A tryptophan on a helix near the end of the chain marks the binding site on this target, a bacterial DUF4351 domain-containing protein. Around it lies a mix of greasy, polar and acidic side chains, and the binder facing them is a 122-residue nanobody.

Target: MQITTSWMRQGIEQGIEREKTLILRQIKRKLGEINPALETKIMQLSIDDVEVLGEALFDFSTVEDLINWLNTLTA

Starting nanobody: QVQLQESGGGLVQPGGSLRLSCAASGFTLSFYRMSWVRQAPGEGREWVSDILSARRRIYYADSVKGRFTIARDNVKNTLYLLMDSLKSDDTAVYYCARLNYDDDTGEKSYYWGQGTQVTVSS

Here is the predicted structure of the unmutated complex.
Amino acid sequence: MQITTSWMRQGIEQGIEREKTLILRQIKRKLGEINPALETKIMQLSIDDVEVLGEALFDFSTVEDLINWLNTLTA
Amino acid sequence: QVQLQESGGGLVQPGGSLRLSCAASGFTLSFYRMSWVRQAPGEGREWVSDILSARRRIYYADSVKGRFTIARDNVKNTLYLLMDSLKSDDTAVYYCARLNYDDDTGEKSYYWGQGTQVTVSS
């Protein structure tokens, strides 16, 4: 009996990580290099938050914008 | 350069309404945690309301909940405080504030506007 659920789950997780990596690369292209702690924080976001970040990124002008926006994700 | 300019204050009778505005320049308001804070004569500053840009989370002090509404207009880069059912206890200078978080130091600071006076008097 083939269990395709684990292969599907691994593929989904890899797709999510690739999306986060793309968003991070776009951040660096627009805003310049960012410190590793900030990169780690971005890679730990939920997929929903990463997608919202990807949309907001279009309008960021500075790393300060990114840092402060990330801090608004928590209550 | 970051600037916040409040307006819309005035003299109003109890039960009345006012809309305060905070025009922001030098930054995109929707990327930051924004607050309204008030200071009554002879007292410290009292937090009134926050709006957090991500997920549009909104919080109010218990003393104003149900009567005040915080809102923002991203096109005009302007924060609002809609105040209804005003009471004499609401008399204060109202400040708009932007929270600034420094990721390198972990320190928090605020950029403040100059404030607008609200007076509720019969």
């Amino acid at each position: 009996m083939q269990i395709t659920t684990s292969w599907m789950r691994q593929g989904i997780e890899q797709g999510i990580e690739r999306e986060k990596t793309l968003i991070l690369r776009q951040i660096k292209r627009k805003l310049g290099e960012i410190n590793p702690a900030l990169e780690t924080k971005i890679m730990q976001l939920s997929i929903d938050d990463v997608e919202v970040l990807g949309e907001a990124l279009f309008d960021f002008s500075t790393v300060e914008d990114l840092i402060n926006w990330l801090n608004t994700l928590t209550a | 350069q970051v600037q916040l300019q409040e307006s819309g204050g005035g003299l109003v009778q109890p039960g009345g309404s006012l809309r305060l505005s905070c025009a922001a320049s030098g930054f995109t308001l929707s990327f930051y945690r924004m607050s309204w804070v008030r200071q009554a004569p002879g007292e410290g500053r009292e937090w009134v309301s926050d709006i957090l840009s991500a997920r549009r989370r909104i919080y109010y002090a218990d003393s104003v909940k149900g009567r005040f509404t915080i809102a923002r207009d991203n096109v005009k880069n302007t924060l609002y405080l809609l105040m209804d059912s005003l009471k004499s206890d609401d008399t204060a200078v109202y400040y708009c504030a932007r929270l600034n978080y420094d990721d390198d130091t972990g320190e928090k600071s605020y950029y403040w506007g100059q404030g607008t006076q609200v007076t509720v008097s019969s």

Every structure and effect described here is computed by a predictive model, not measured. Residues are numbered sequentially along each chain, without an antibody numbering scheme.

At the start, the binder's CDR1 loop sets F31 against the target's tryptophan, W69, and Y32 against D65 and N68. CDR2 meets target D49, W69, T72 and L73, while CDR3 meets E64, I67, N68 and N71. Each mutant is built on the best design so far, the incumbent, and its swaps carry forward only if it does better.

## Mutant 1: F31Y + R55Y

Relative to the starting design, F31Y + R55Y is predicted to disfavor complex formation. Binder F31 normally nestles among target D59, F60, D65 and W69, while R55 in CDR2 forms a salt bridge with target D49. The mutant cannot be placed reliably, and either the added hydroxyl at 31 or the lost charge at 55 could be responsible.

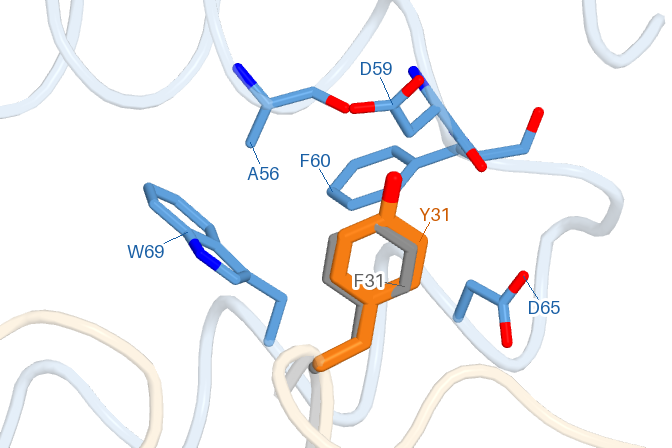
F31Y laid onto the earlier pose, with the old side chain gray, the new one orange, and target A56, D59, F60, D65 and W69 blue. These views use one predicted model apiece and draw its polar contacts as dashes; some don't hold up in repeat predictions, and the text doesn't count them.

## Mutant 2: F31E + S53T

Carrying F31E + S53T, the binder is expected to bind worse than the incumbent. Glutamate would bring a negative charge close to target D59 and D65, and threonine adds a methyl where binder S53 hydrogen-bonds to target T72. Repulsion is plausible, but two swaps and an uncertain structure leave the cause open.

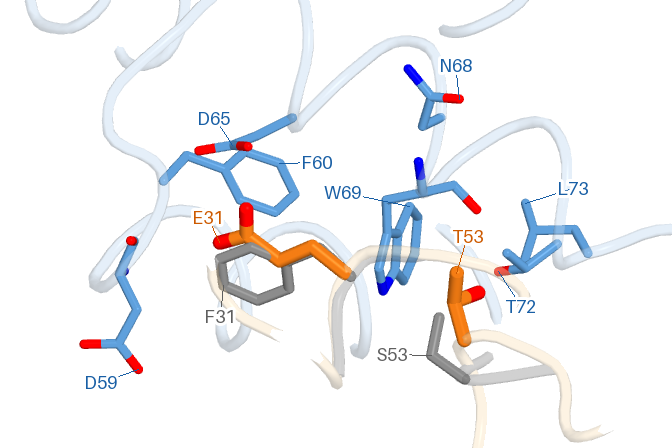
F31E + S53T laid onto the earlier pose, near target D59, D65, W69 and T72.

## Mutant 3: R33Q + R55P

Following R33Q + R55P, the complex shows impaired binding in the prediction. Binder R33, in CDR1, only grazes target T72, whereas proline at 55 removes the charge that pairs with target D49 and constrains the loop. No dependable arrangement emerges to tell these effects apart.

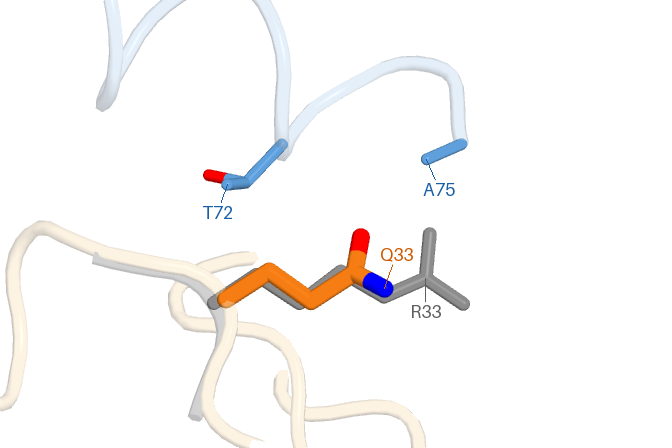
R33Q beside target T72 and A75.

## Mutant 4: D103F + K108E

Compared with the incumbent, D103F + K108E is predicted to favor complex formation. In CDR3, D103 touches only target I67, but phenylalanine also reaches N35, A37 and L38. Binder E108 just brushes target N71, where lysine has no lasting contact. Elsewhere, binder R57 gains a hydrogen bond to the backbone of target A75, and binder D104 gains one to N35.

Covering a largely hydrophobic patch with a ring is the likeliest benefit, though the swaps are not tested separately. Both carry forward.

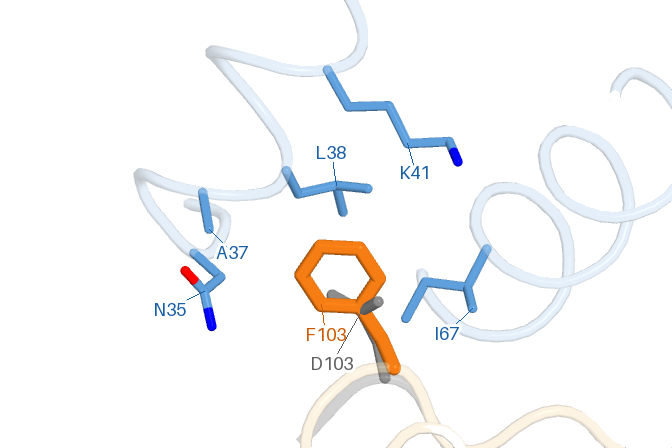
D103F among target N35, A37, L38, K41 and I67.

## Mutant 5: A54F + R57F

With A54F + R57F, the binder is expected to bind far worse than the new incumbent. The small A54 in CDR2 sits against target W69 and L73, where a ring may not fit. At 57, phenylalanine lacks arginine's side-chain donors for bonding to target A75. Both explanations are tentative, since the mutant's position is unresolved.

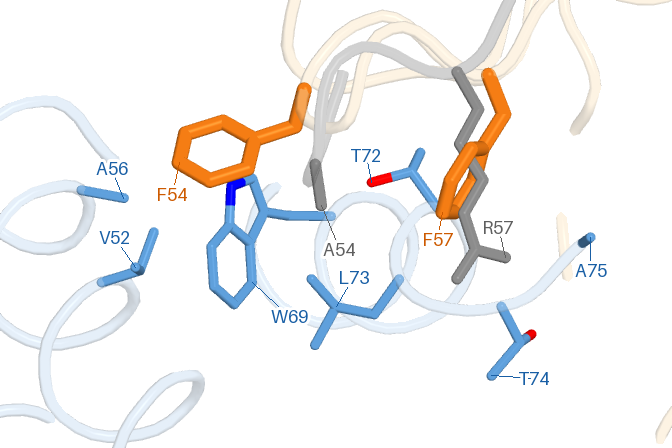
A54F + R57F near target V52, W69, T72, L73 and A75.

## Mutant 6: F103L

After F103L, the modelled complex shows weaker binding. Leucine keeps contact with target N35, L38 and I67 but loses A37. Greasiness alone seems insufficient here, and a broad, flat ring probably covers the patch better.

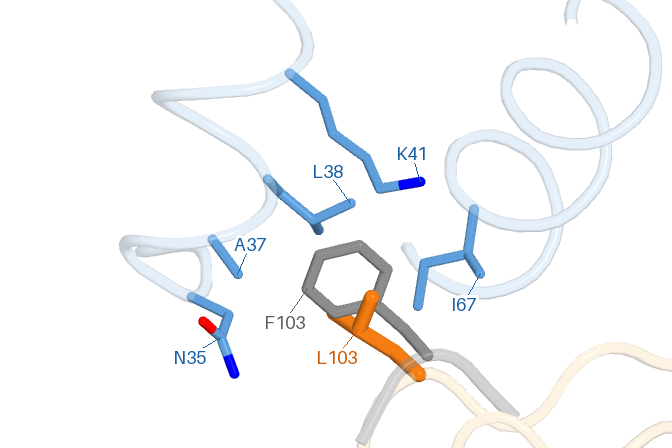
F103L among target N35, A37, L38, K41 and I67.

## Mutant 7: R98H

Relative to the incumbent, R98H is predicted to strongly disfavor complex formation. R98, in CDR3, forms a salt bridge with target E64. Histidine is shorter and mostly uncharged, so it probably cannot maintain that pairing, and the model no longer settles on a binding mode.

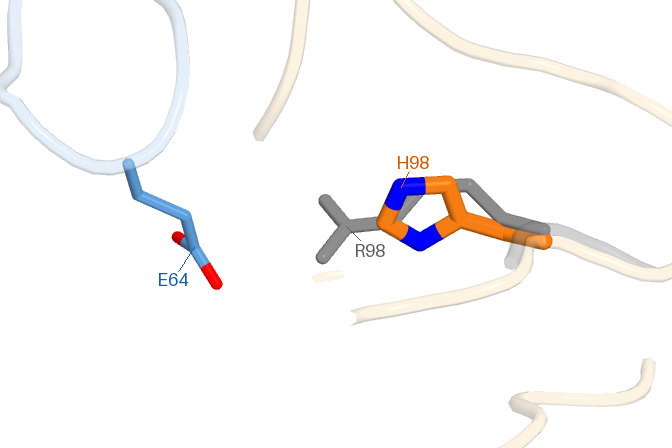
R98H laid onto the earlier pose, beside target E64.

## Mutant 8: F31Q + R55T

Carrying F31Q + R55T, the binder is computed to bind far worse than the incumbent. It gives up both the ring beside target F60 and the charge facing D49. Either loss might explain why it has no well-defined place on the target.

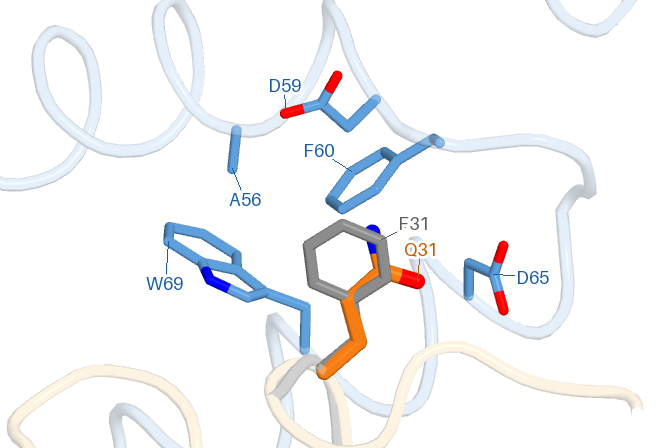
F31Q laid onto the earlier pose, near target D59, F60, D65 and W69.

## Mutant 9: Y101L

Following Y101L, predicted binding falls sharply. Y101, in CDR3, lies against target I67 and N71 and makes a backbone hydrogen bond with N68. Leucine could in principle keep that bond, so the tyrosine side chain seems to matter, although the mutant's geometry is too uncertain to show how.

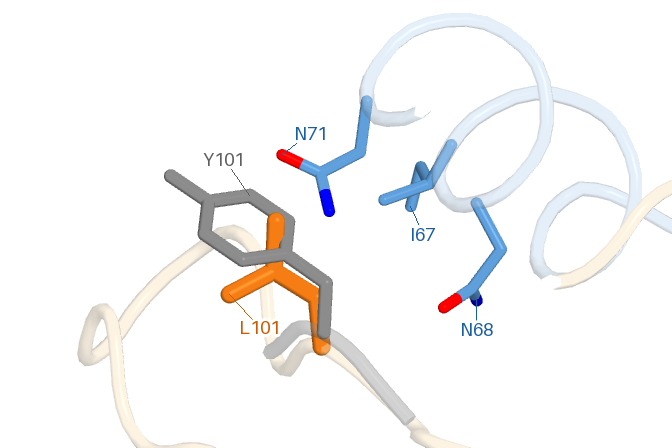
Y101L beside target I67, N68 and N71.

## Mutant 10: F31H

Against the incumbent, F31H is predicted to make complex formation much less favorable. This swap isolates the phenylalanine resting on target D59, F60 and D65, and no convincing complex remains. Histidine is aromatic but smaller and more polar, which suggests that the site prefers a nonpolar ring. That fits the earlier mutants containing tyrosine, glutamate and glutamine here.

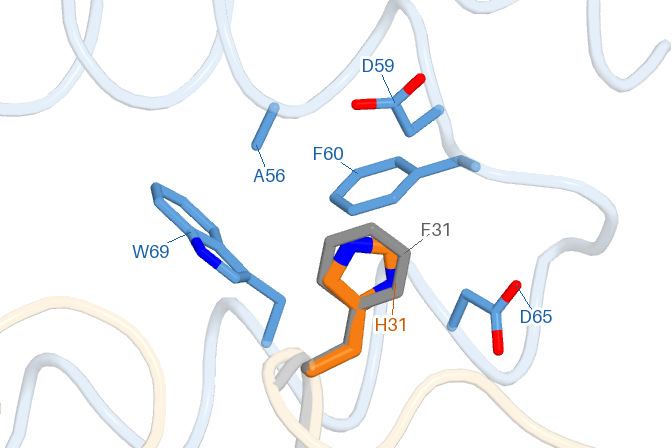
F31H laid onto the earlier pose, near target D59, F60, D65 and W69.

## Mutant 11: R33M

With R33M, the binder is expected to bind far worse than the incumbent. Arginine makes only glancing contact with target T72, yet the methionine version cannot be positioned with any certainty. The contacts do not explain a loss this large.

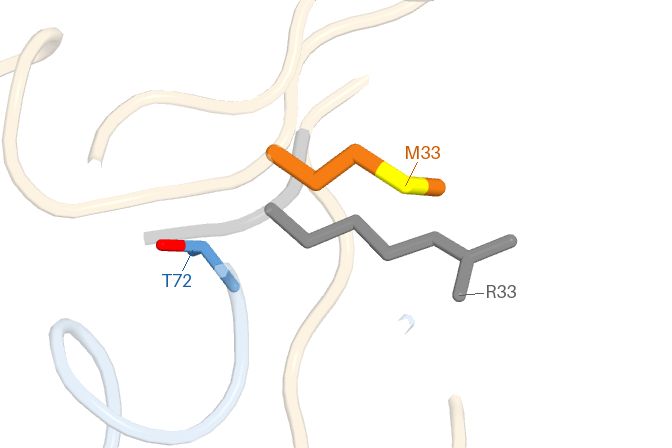
R33M beside target T72.

## Mutant 12: L52G

After L52G, the complex shows severely impaired binding in the model. L52, in CDR2, leans on target T72 and A75. Glycine removes that nonpolar surface and may loosen the loop, either of which could account for the poorly defined complex.

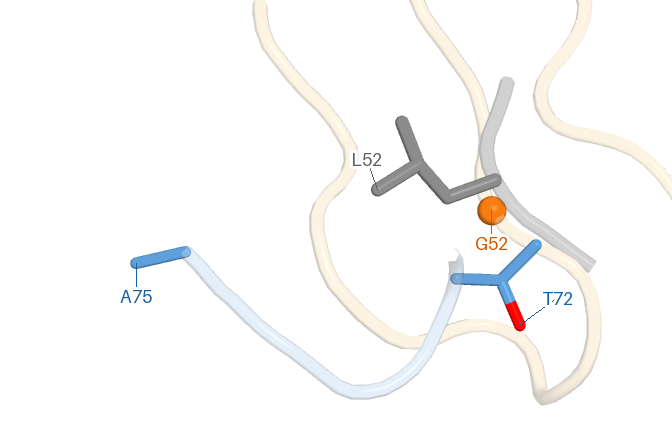
L52G beside target T72 and A75.

## Mutant 13: A54P

Relative to the incumbent, A54P is predicted to favor complex formation. Proline keeps alanine's contacts with target W69 and L73 and adds V52. Position 54 loses its backbone hydrogen bond to target T72, but binder S53 and R57 pick up bonds to that residue. A compact ring may fill this hydrophobic spot and steady the loop without phenylalanine's bulk. A54P joins the incumbent.

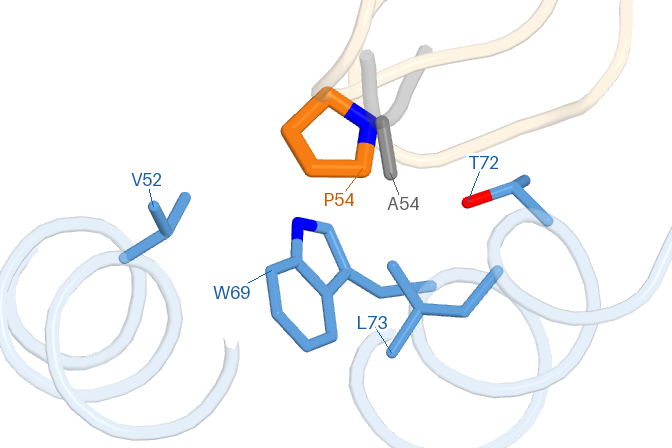
A54P among target V52, W69, T72 and L73.

## Mutant 14: Y101I + D104Q

Carrying Y101I + D104Q, the binder is computed to bind far worse than the incumbent. I101 retains the backbone bond with target N68 and the contact with N71, while Q104 loses only a faint touch on N35. These small changes explain little, though the result echoes Y101L in suggesting that aliphatic side chains replace this tyrosine poorly.

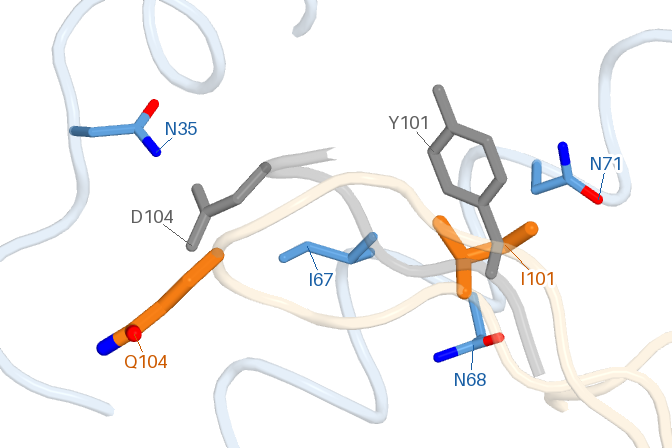
Y101I + D104Q near target N35, I67, N68 and N71.

## Mutant 15: S53G

Following S53G, the complex shows greatly improved predicted binding. Serine makes a backbone hydrogen bond with target T72 and glycine hardly meets that residue, so direct contacts do not explain the gain. Glycine's backbone freedom may let CDR2 turn more comfortably beside P54. The swap carries forward.

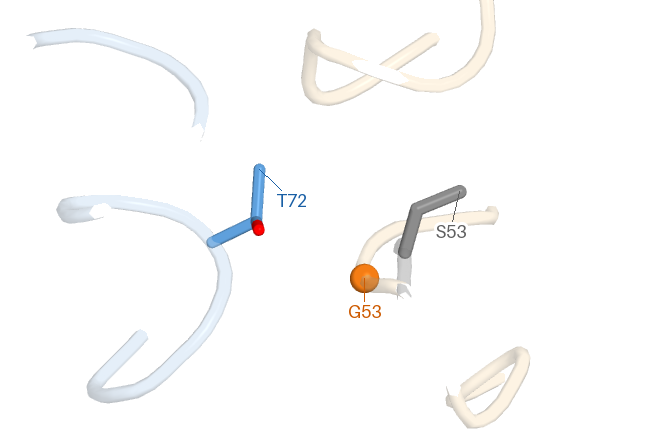
S53G beside target T72.

## Mutant 16: R55Y

Compared with the incumbent, R55Y is predicted to leave complex formation about the same. Tyrosine trades the salt bridge with target D49 for a hydrogen bond and adds contact with V52, apparently an even exchange. This points toward F31Y as the problem in the first mutant, though the surrounding loop has since changed. R55 stays.

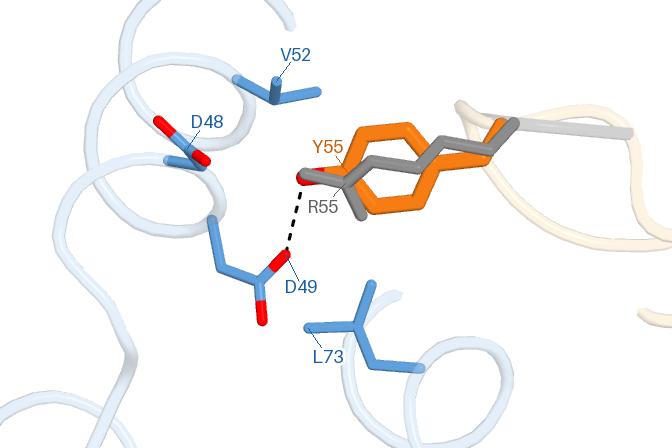
R55Y near target D48, D49, V52 and L73.

## Mutant 17: Y59V

With Y59V, the binder is expected to bind much like the incumbent. Y59, in CDR2, merely skims target A75, and valine makes no consistent contact. The position looks peripheral, and tyrosine is retained.

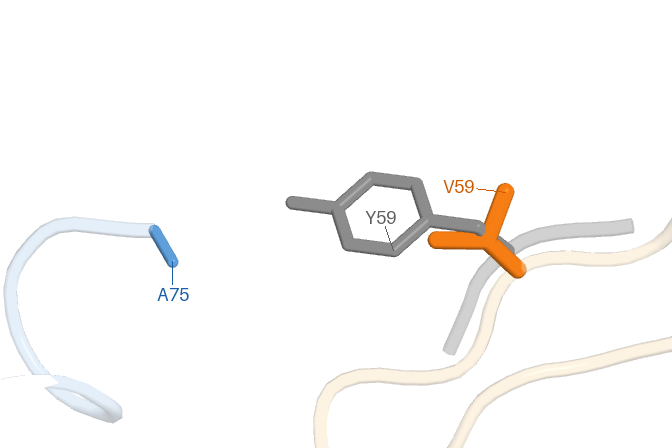
Y59V beside target A75.

## Mutant 18: R33H

After R33H, modelled binding is much weaker. Arginine lightly touches target T72 and A75, and histidine still brushes T72, so the contacts again offer little explanation. Since every replacement at 33 appears in a losing mutant, arginine may support the binder's own loops or supply useful charge near an acidic site.

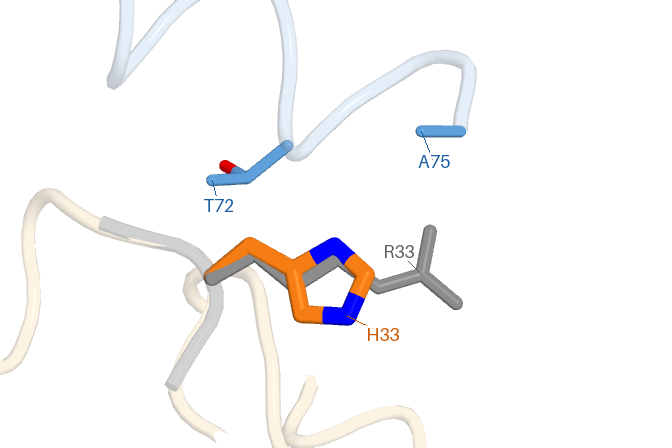
R33H beside target T72 and A75.

## Mutant 19: F31H + R57S

Relative to the incumbent, F31H + R57S is predicted to strongly disfavor complex formation. Binder R57 now hydrogen-bonds to the backbone of target T72, L73 and A75, probably beyond serine's reach. The mutant has no trustworthy placement, but F31H is already damaging alone, so the cost of R57S is unknown.

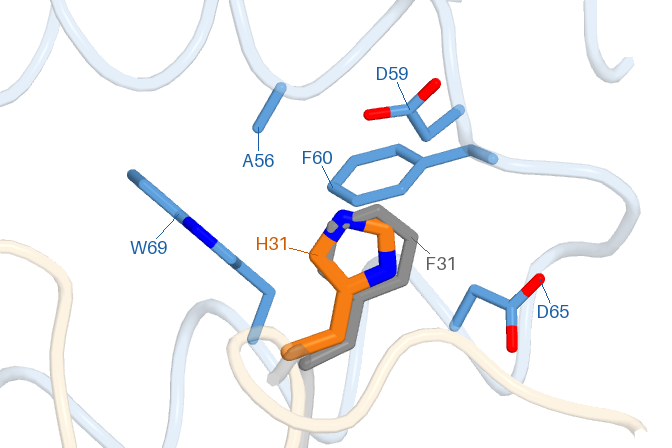
F31H near target A56, D59, F60, D65 and W69.

## The final design

The best design overall is mutant 15, which carries S53G + A54P + D103F + K108E. It is predicted to bind far better than the starting nanobody, and its interface is modelled with confidence.

Final nanobody: QVQLQESGGGLVQPGGSLRLSCAASGFTLSFYRMSWVRQAPGEGREWVSDILGPRRRIYYADSVKGRFTIARDNVKNTLYLLMDSLKSDDTAVYYCARLNYDFDTGEESYYWGQGTQVTVSS

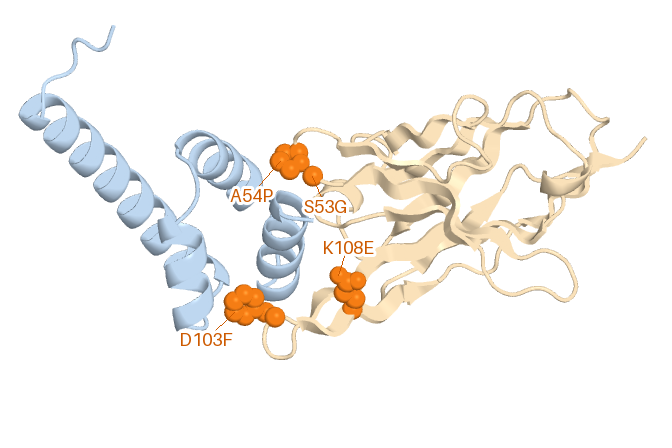
The final complex, with the target pale blue, the binder pale orange, and side chains that differ from the start as orange spheres.

## What this target wants

The predictions favor a binder with well-fitted rings: F31 against target F60 and W69, Y101 along I67 and N71, and F103 over A37, L38 and I67. In CDR2, they favor a hydrophobic L52 followed by a flexible glycine and a compact proline, which meets target V52, W69 and L73.

Polar contacts surround these patches. Binder R98 pairs with target E64, R57 bonds to the backbone at the target's tail, and the untested Y32 bonds to target D65. Position 55 can engage target D49 with either arginine or tyrosine, and position 59 tolerates valine.

The models argue against polar replacements at binder position 31, aliphatic ones at 101 or 103, stripping the side chain from 52, and losing the arginine at 98. Bulky rings at 54 and 57 also fare poorly, at least together. And they favor keeping R33, however little of the target it appears to touch.